# Binder design against a bacterial VOC domain-containing protein

A phenylalanine on a target helix stood out at this site, touched by four side chains of the starting design. The target was a bacterial VOC domain-containing protein, and the binder a 90-residue miniprotein. All structures were modeled, and the binding effects estimated from them have not been tested experimentally.

Target sequence: MSGELSFFELGVANAEQGRKFYSALFGWEFESGPGGSGYSINTPNVPGGIHGGDEGAGPYVFFRVPDLDAAVEQVLALGGTVDAVELGEDTESVAKFGRFKLCHDDQGSAFGLHEPPSGN

Starting binder sequence: SNLEYLFEVIFILGGKLFKLKIFVDEKENEYIAKFPDGTELIFEEAVERLRKFAEEKGDEEVEKEFKRIVRLIRIALDAVFVYLKELKNQ

Predicted complex (target, then binder):
Amino acid sequence: MSGELSFFELGVANAEQGRKFYSALFGWEFESGPGGSGYSINTPNVPGGIHGGDEGAGPYVFFRVPDLDAAVEQVLALGGTVDAVELGEDTESVAKFGRFKLCHDDQGSAFGLHEPPSGN
Amino acid sequence: SNLEYLFEVIFILGGKLFKLKIFVDEKENEYIAKFPDGTELIFEEAVERLRKFAEEKGDEEVEKEFKRIVRLIRIALDAVFVYLKELKNQ
């Protein structure tokens, strides 16, 4: 079990305004996604993303786990919950991107789990 | 076409099950969402279609479901984009 940070995501009202703010504050580098959907964020260590249209969403942090199914079982056993939306559970997606799950702890605070793709 | 498959998202909104396949169109530099009926839309247009569906239910809880679902998809798109950049740099 690892639990180190794998990815973070910022939800804001306006992604371009967020890019300008954090670029000025931290010197982060951004790359625009297809169709202006959001930005990837390059930092010295943990990569991130930022999307708009989601005012007040705040940061989401994803923790790396070696076995997402086992981690989900533990989340439930500890009194947490797992979001019902299925994101990239098919074999092809898992091979490319691994698996992601949004969770809430036993007090309702959001966090994510990321199982990296195998053999990478 | 020039669509590259990314992932499938499955969710319930307003009591209806949705299964969307998400692609990237590198030529047009767009994300494309494909609905089960075969309809293909630029992702932001798909979001608007889902927003209208949720709005038509006239239920605040369905509007919250819509926002949560779109948030999760946008997070996934940004995360996937990080990996796509890594693959192209190899």

Each mutant was compared with the working design, the best one up to that point. Residues belong to the binder unless marked as the target's.

## 1. Positions 6, 7 and 68

Leu6 to Pro, Phe7 to Val and Arg68 to Met were predicted to impair binding greatly. Position 6 nearly lost touch with target Phe97, and Met68 gave up the salt bridge to target Asp83. Proline, which lacks a backbone NH, may also have distorted the first strand.

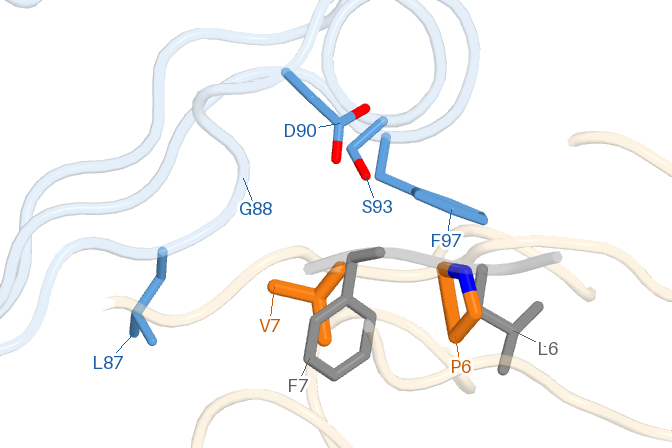
Leu6 to Pro and Phe7 to Val near target Leu87, Ser93 and Phe97, with old side chains gray, new ones orange and target residues blue. These views use one predicted model apiece and draw its polar contacts as dashes; only those that persist from model to model count as bonds in the text.

## 2. Positions 10, 68 and 75

With Ile10 to Tyr, Arg68 to Ala and Ile75 to Val, the mutant came out far behind in the prediction. Tyr10 kept the backbone hydrogen bond to target Glu86, and Val75 still met target Glu9, Tyr60 and Phe62. The clearest loss was again the salt bridge at 68.

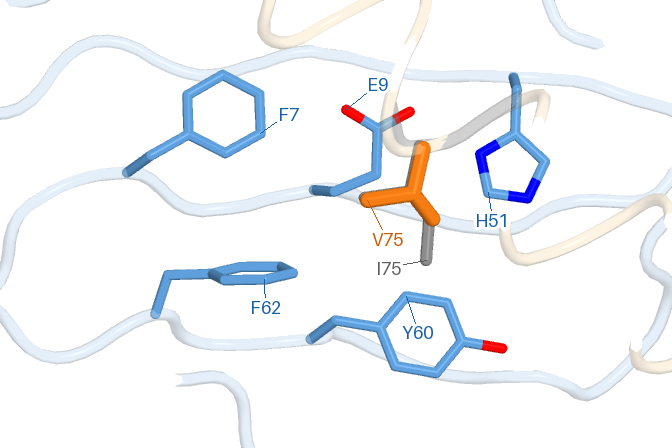
Ile75 to Val beside target Glu9, Tyr60 and Phe62.

## 3. Positions 40, 78 and 82

Glu40 to Leu, Asp78 to Asn and Val82 to Pro left predicted binding about level and were not kept. In the second helix, Asn78 turned a like-charge pairing with target Glu9 into a hydrogen bond, while Pro82 lost contact with target Pro47, perhaps offsetting that. Position 40 lay outside the interface.

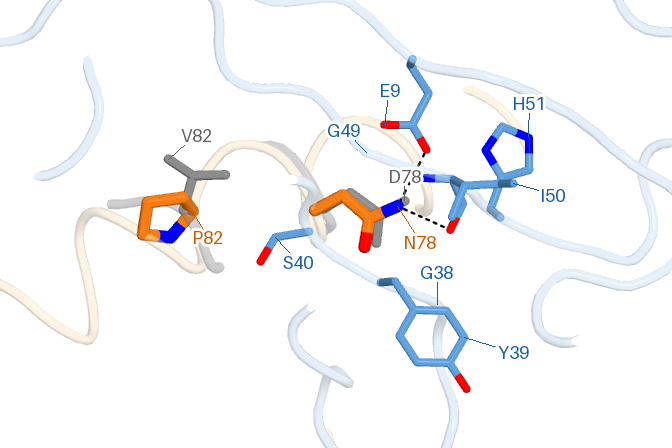
Asp78 to Asn and Val82 to Pro near target Glu9, Ser40 and Gly49.

## 4. Positions 74 and 79

Arg74 to Lys and Ala79 to Tyr were predicted to improve binding, and this mutant became the working design. Alanine had touched target Phe7 and Phe100. Tyrosine also reached target Phe62 and His114 and hydrogen-bonded to target Ser6 and His114, apparently suiting an aromatic pocket with a polar edge. Lys74 stayed against target His51 and added a hydrogen bond to the backbone of target Gly52.

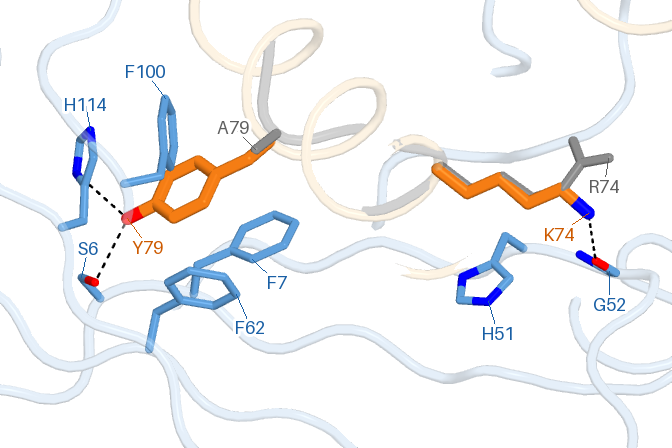
Arg74 to Lys and Ala79 to Tyr among target Ser6, Phe7, Gly52, Phe62 and His114.

## 5. Positions 11, 74 and 79

Phe11 to Val, Lys74 to Ser and Tyr79 to Ile put the mutant behind in the prediction. Val11 still touched target Val85, but the hydrogen bonds from 74 and 79 disappeared. Ile79 reached only target Phe7 and Phe100, suggesting that hydrophobic bulk could not stand in for tyrosine.

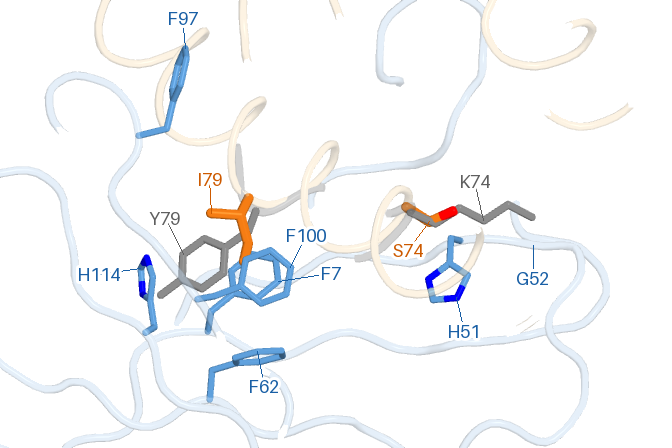
Lys74 to Ser and Tyr79 to Ile near target Phe7, His51 and Phe100.

## 6. Positions 71 and 79

Arg71 to Gln with Tyr79 to Ala was predicted to impair binding. Glutamine reduced a salt bridge with target Asp54 to a hydrogen bond and lost target Tyr60. Alanine gave back the pocket contacts tyrosine had gained, so either replacement could have contributed.

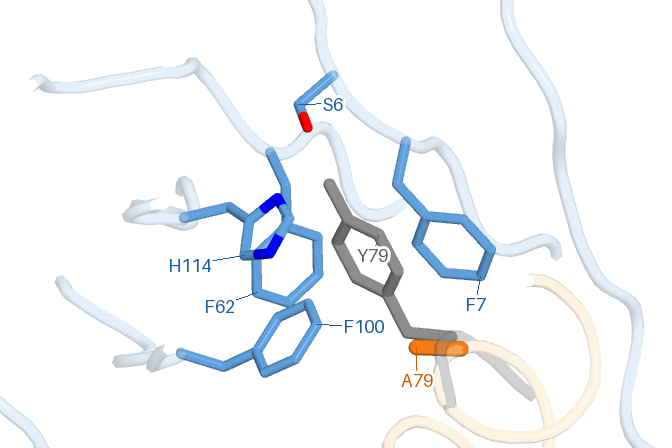
Tyr79 to Ala beside target Ser6, Phe7, Phe62, Phe100 and His114.

## 7. Positions 81 and 85

After Phe81 to Thr and Lys85 to Ser, the design fell far behind in the prediction. The phenyl ring had covered target Glu31 through Pro34 and Ser40, of which threonine kept only Ser40. Ser85 offered target Glu31 a hydrogen bond in place of a salt bridge.

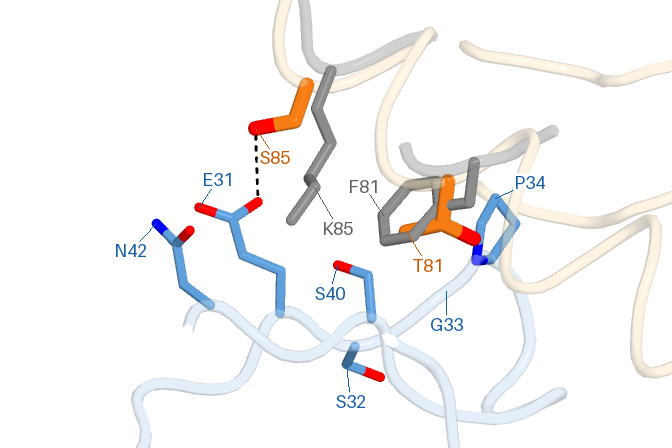
Phe81 to Thr and Lys85 to Ser against target Glu31, Pro34 and Ser40.

## 8. Positions 10, 29 and 74

Ile10 to Thr, Asn29 to Lys and Lys74 to Ser made little predicted difference and were set aside. Backbone hydrogen bonds from the strands to target Glu86 and Gly35 survived. Ser74 lost the bond to target Gly52, which suggests that Tyr79 mattered more in mutants 4 and 5.

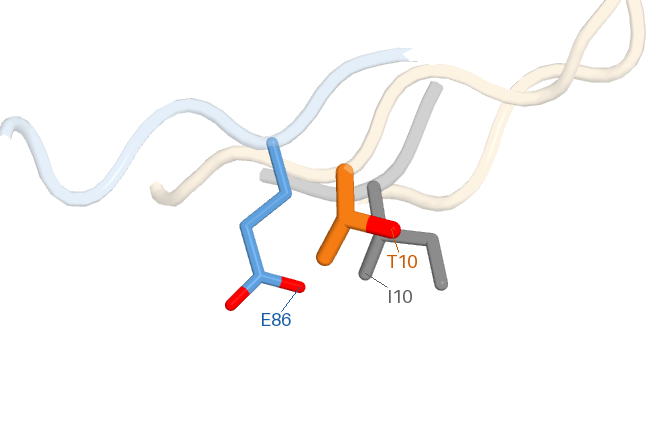
Ile10 to Thr next to target Glu86.

## 9. Positions 68, 78 and 81

The combination of Arg68 to Phe, Asp78 to Glu and Phe81 to Ala was predicted to impair binding. Phe68 touched target Asp83 without pairing with its charge, and Ala81 made no lasting contact. Glu78 gained a hydrogen bond to the backbone of target Ser40, apparently too little to compensate.

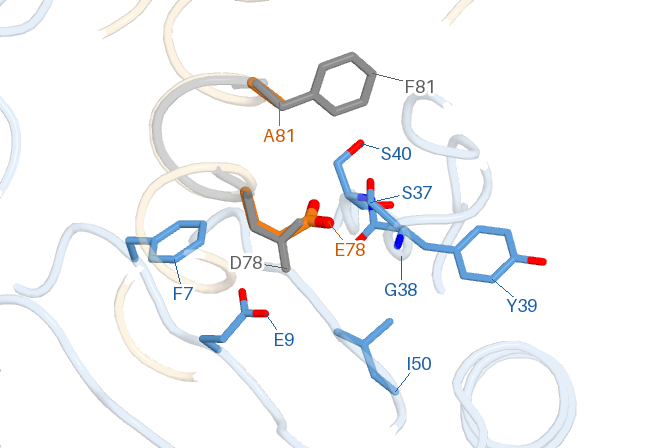
Asp78 to Glu and Phe81 to Ala near target Glu9, Tyr39 and Ser40.

## 10. Positions 10 and 81

Ile10 to Leu and Phe81 to Ile came out behind in the prediction. Leu10 preserved the contacts with target Glu86, whereas Ile81 lost all those the ring had made. A branched side chain probably could not span the target loop as a flat ring did.

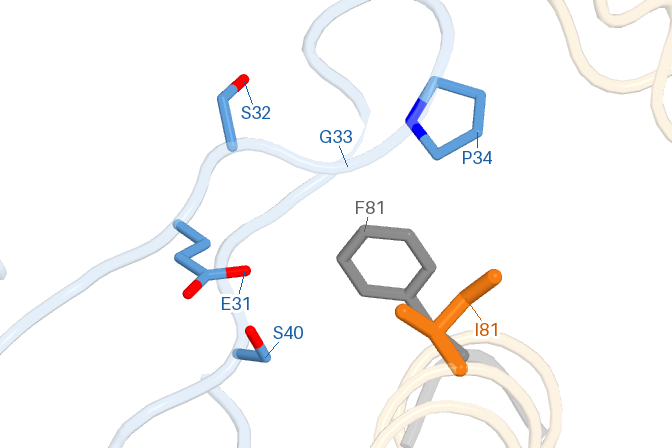
Phe81 to Ile beside target Glu31 through Pro34 and Ser40.

## 11. Positions 74 and 85

For Lys74 to Asn with Lys85 to Glu, the prediction was impaired binding. Asn74 lost the bond to target Gly52, a loss tolerated in mutant 8. The likelier cause was Glu85, which faced target Glu31 with a like charge instead of forming a salt bridge.

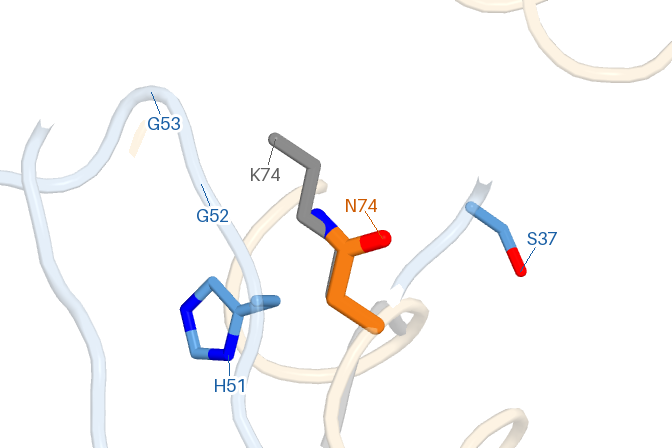
Lys74 to Asn near target His51 and Gly52.

## 12. Positions 83, 84 and 87

Tyr83 to Leu, Leu84 to Tyr and Leu87 to Ile came out ahead in the prediction, and all three entered the working design. Leu83 exchanged target Pro117 for Phe100 while keeping target Phe97 and His114. Tyr84 stayed on target Phe97, and Ile87 newly reached target Lys96 and Phe97. This hydrophobic cluster may have outweighed the first strand's lost contacts with those two residues.

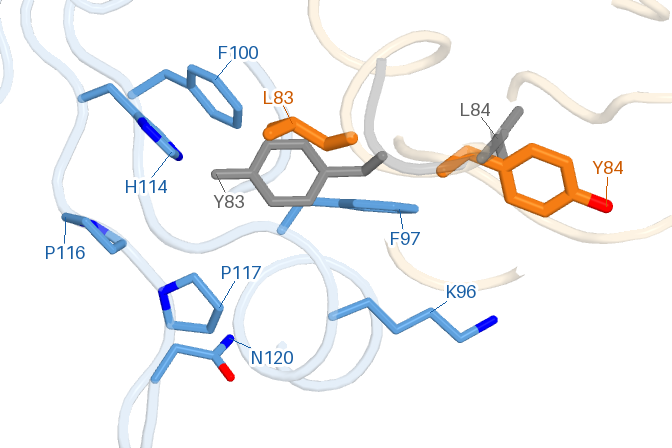
Tyr83 to Leu and Leu84 to Tyr around target Phe97, Phe100 and His114.

## 13. Positions 9, 68 and 79

Val9 to Leu, Arg68 to Glu and Tyr79 to Asn were predicted to impair binding. Leu9 only grazed target Leu87, and Glu68 could not pair with target Asp83. Asn79, though polar, made neither of tyrosine's hydrogen bonds and lost target Phe100 and His114.

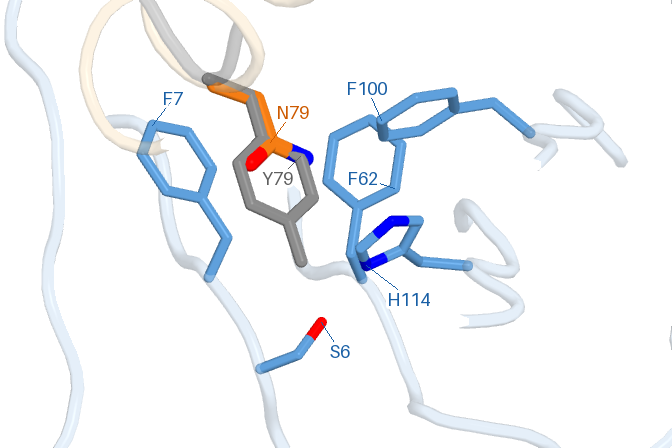
Tyr79 to Asn among target Ser6, Phe7, Phe62, Phe100 and His114.

## 14. Positions 30, 78 and 83

A mutant carrying Glu30 to Asp, Asp78 to Tyr and Leu83 to Glu landed far behind in the prediction. Position 30 remained peripheral, and Tyr78 gained contacts with target Gly38, Tyr39 and His51. Glu83 lost target Phe100 and His114 and set a charge against target Phe97, plausibly a costly mismatch, though crowding at 78 could not be excluded.

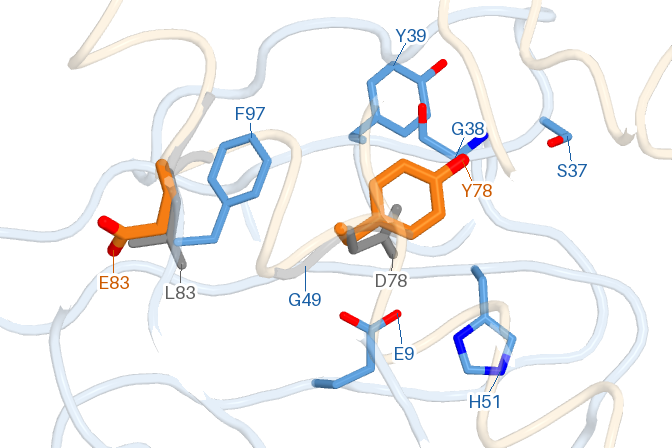
Asp78 to Tyr and Leu83 to Glu near target Glu9, Tyr39 and Phe97.

## 15. Positions 10, 72 and 81

Predicted binding held steady with Ile10 to Lys, Leu72 to Lys and Phe81 to Tyr, so the working design stayed. Lys10 formed a salt bridge with target Glu86. Lys72 lost target Tyr60 and took over the bridge to target Asp83 from Arg68. Tyr81, like phenylalanine, rested on target Pro34.

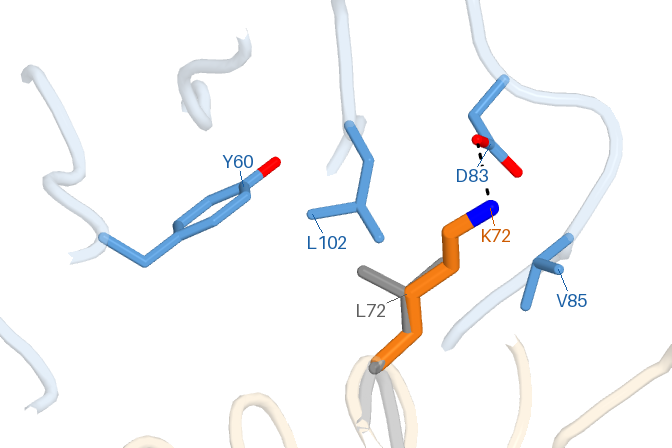
Leu72 to Lys among target Tyr60, Asp83, Val85 and Leu102.

## 16. Positions 10, 30 and 85

Ile10 to Val, Glu30 to Lys and Lys85 to Arg were roughly neutral in the prediction and were not adopted. Val10 kept its backbone bond, and Lys30 stayed peripheral. Arg85 reproduced lysine's salt bridge to target Glu31 and hydrogen bond to target Ser40.

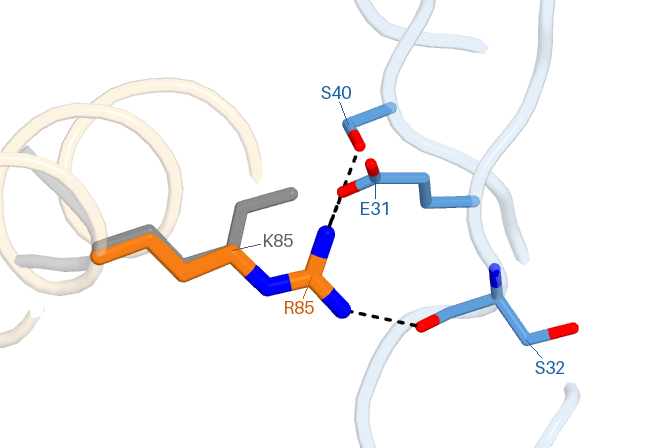
Lys85 to Arg beside target Glu31 and Ser40.

## The final design

Mutant 12 was the best overall, carrying Lys74, Tyr79, Leu83, Tyr84 and Ile87. It came out far ahead of the start in the prediction, with a confidently modeled interface.

Final binder sequence: SNLEYLFEVIFILGGKLFKLKIFVDEKENEYIAKFPDGTELIFEEAVERLRKFAEEKGDEEVEKEFKRIVRLIKIALDYVFVLYKEIKNQ

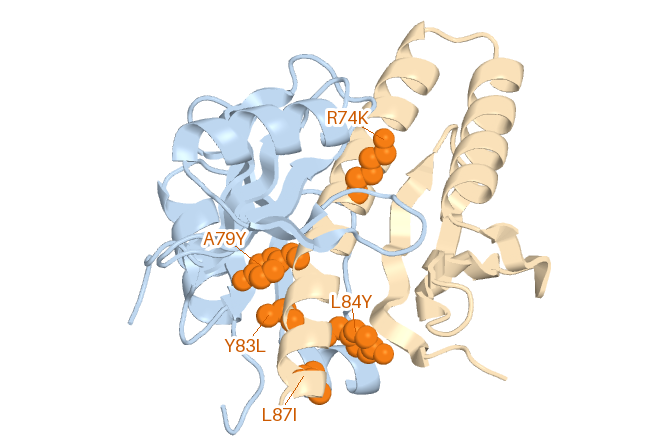
The final complex, with the target pale blue, the binder pale orange and side chains that differ from the start as orange spheres.

## What the target wants

The predictions favored an interface carried mainly by the second helix: tyrosine at 79 in the target's aromatic pocket, an aromatic ring at 81 against target Pro34, and hydrophobic or aromatic side chains at 83, 84 and 87 around target Phe97. They also favored positive charges facing target Asp83 (from 68 or 72), Asp54 (from 71) and Glu31 (from 85). Position 10, bonded through its backbone, tolerated varied side chains.

Although replacements were never tested singly, the predictions argued against smaller side chains at 79, non-aromatic ones at 81, acids at 68, 83 or 85, and proline at 6 in the first strand.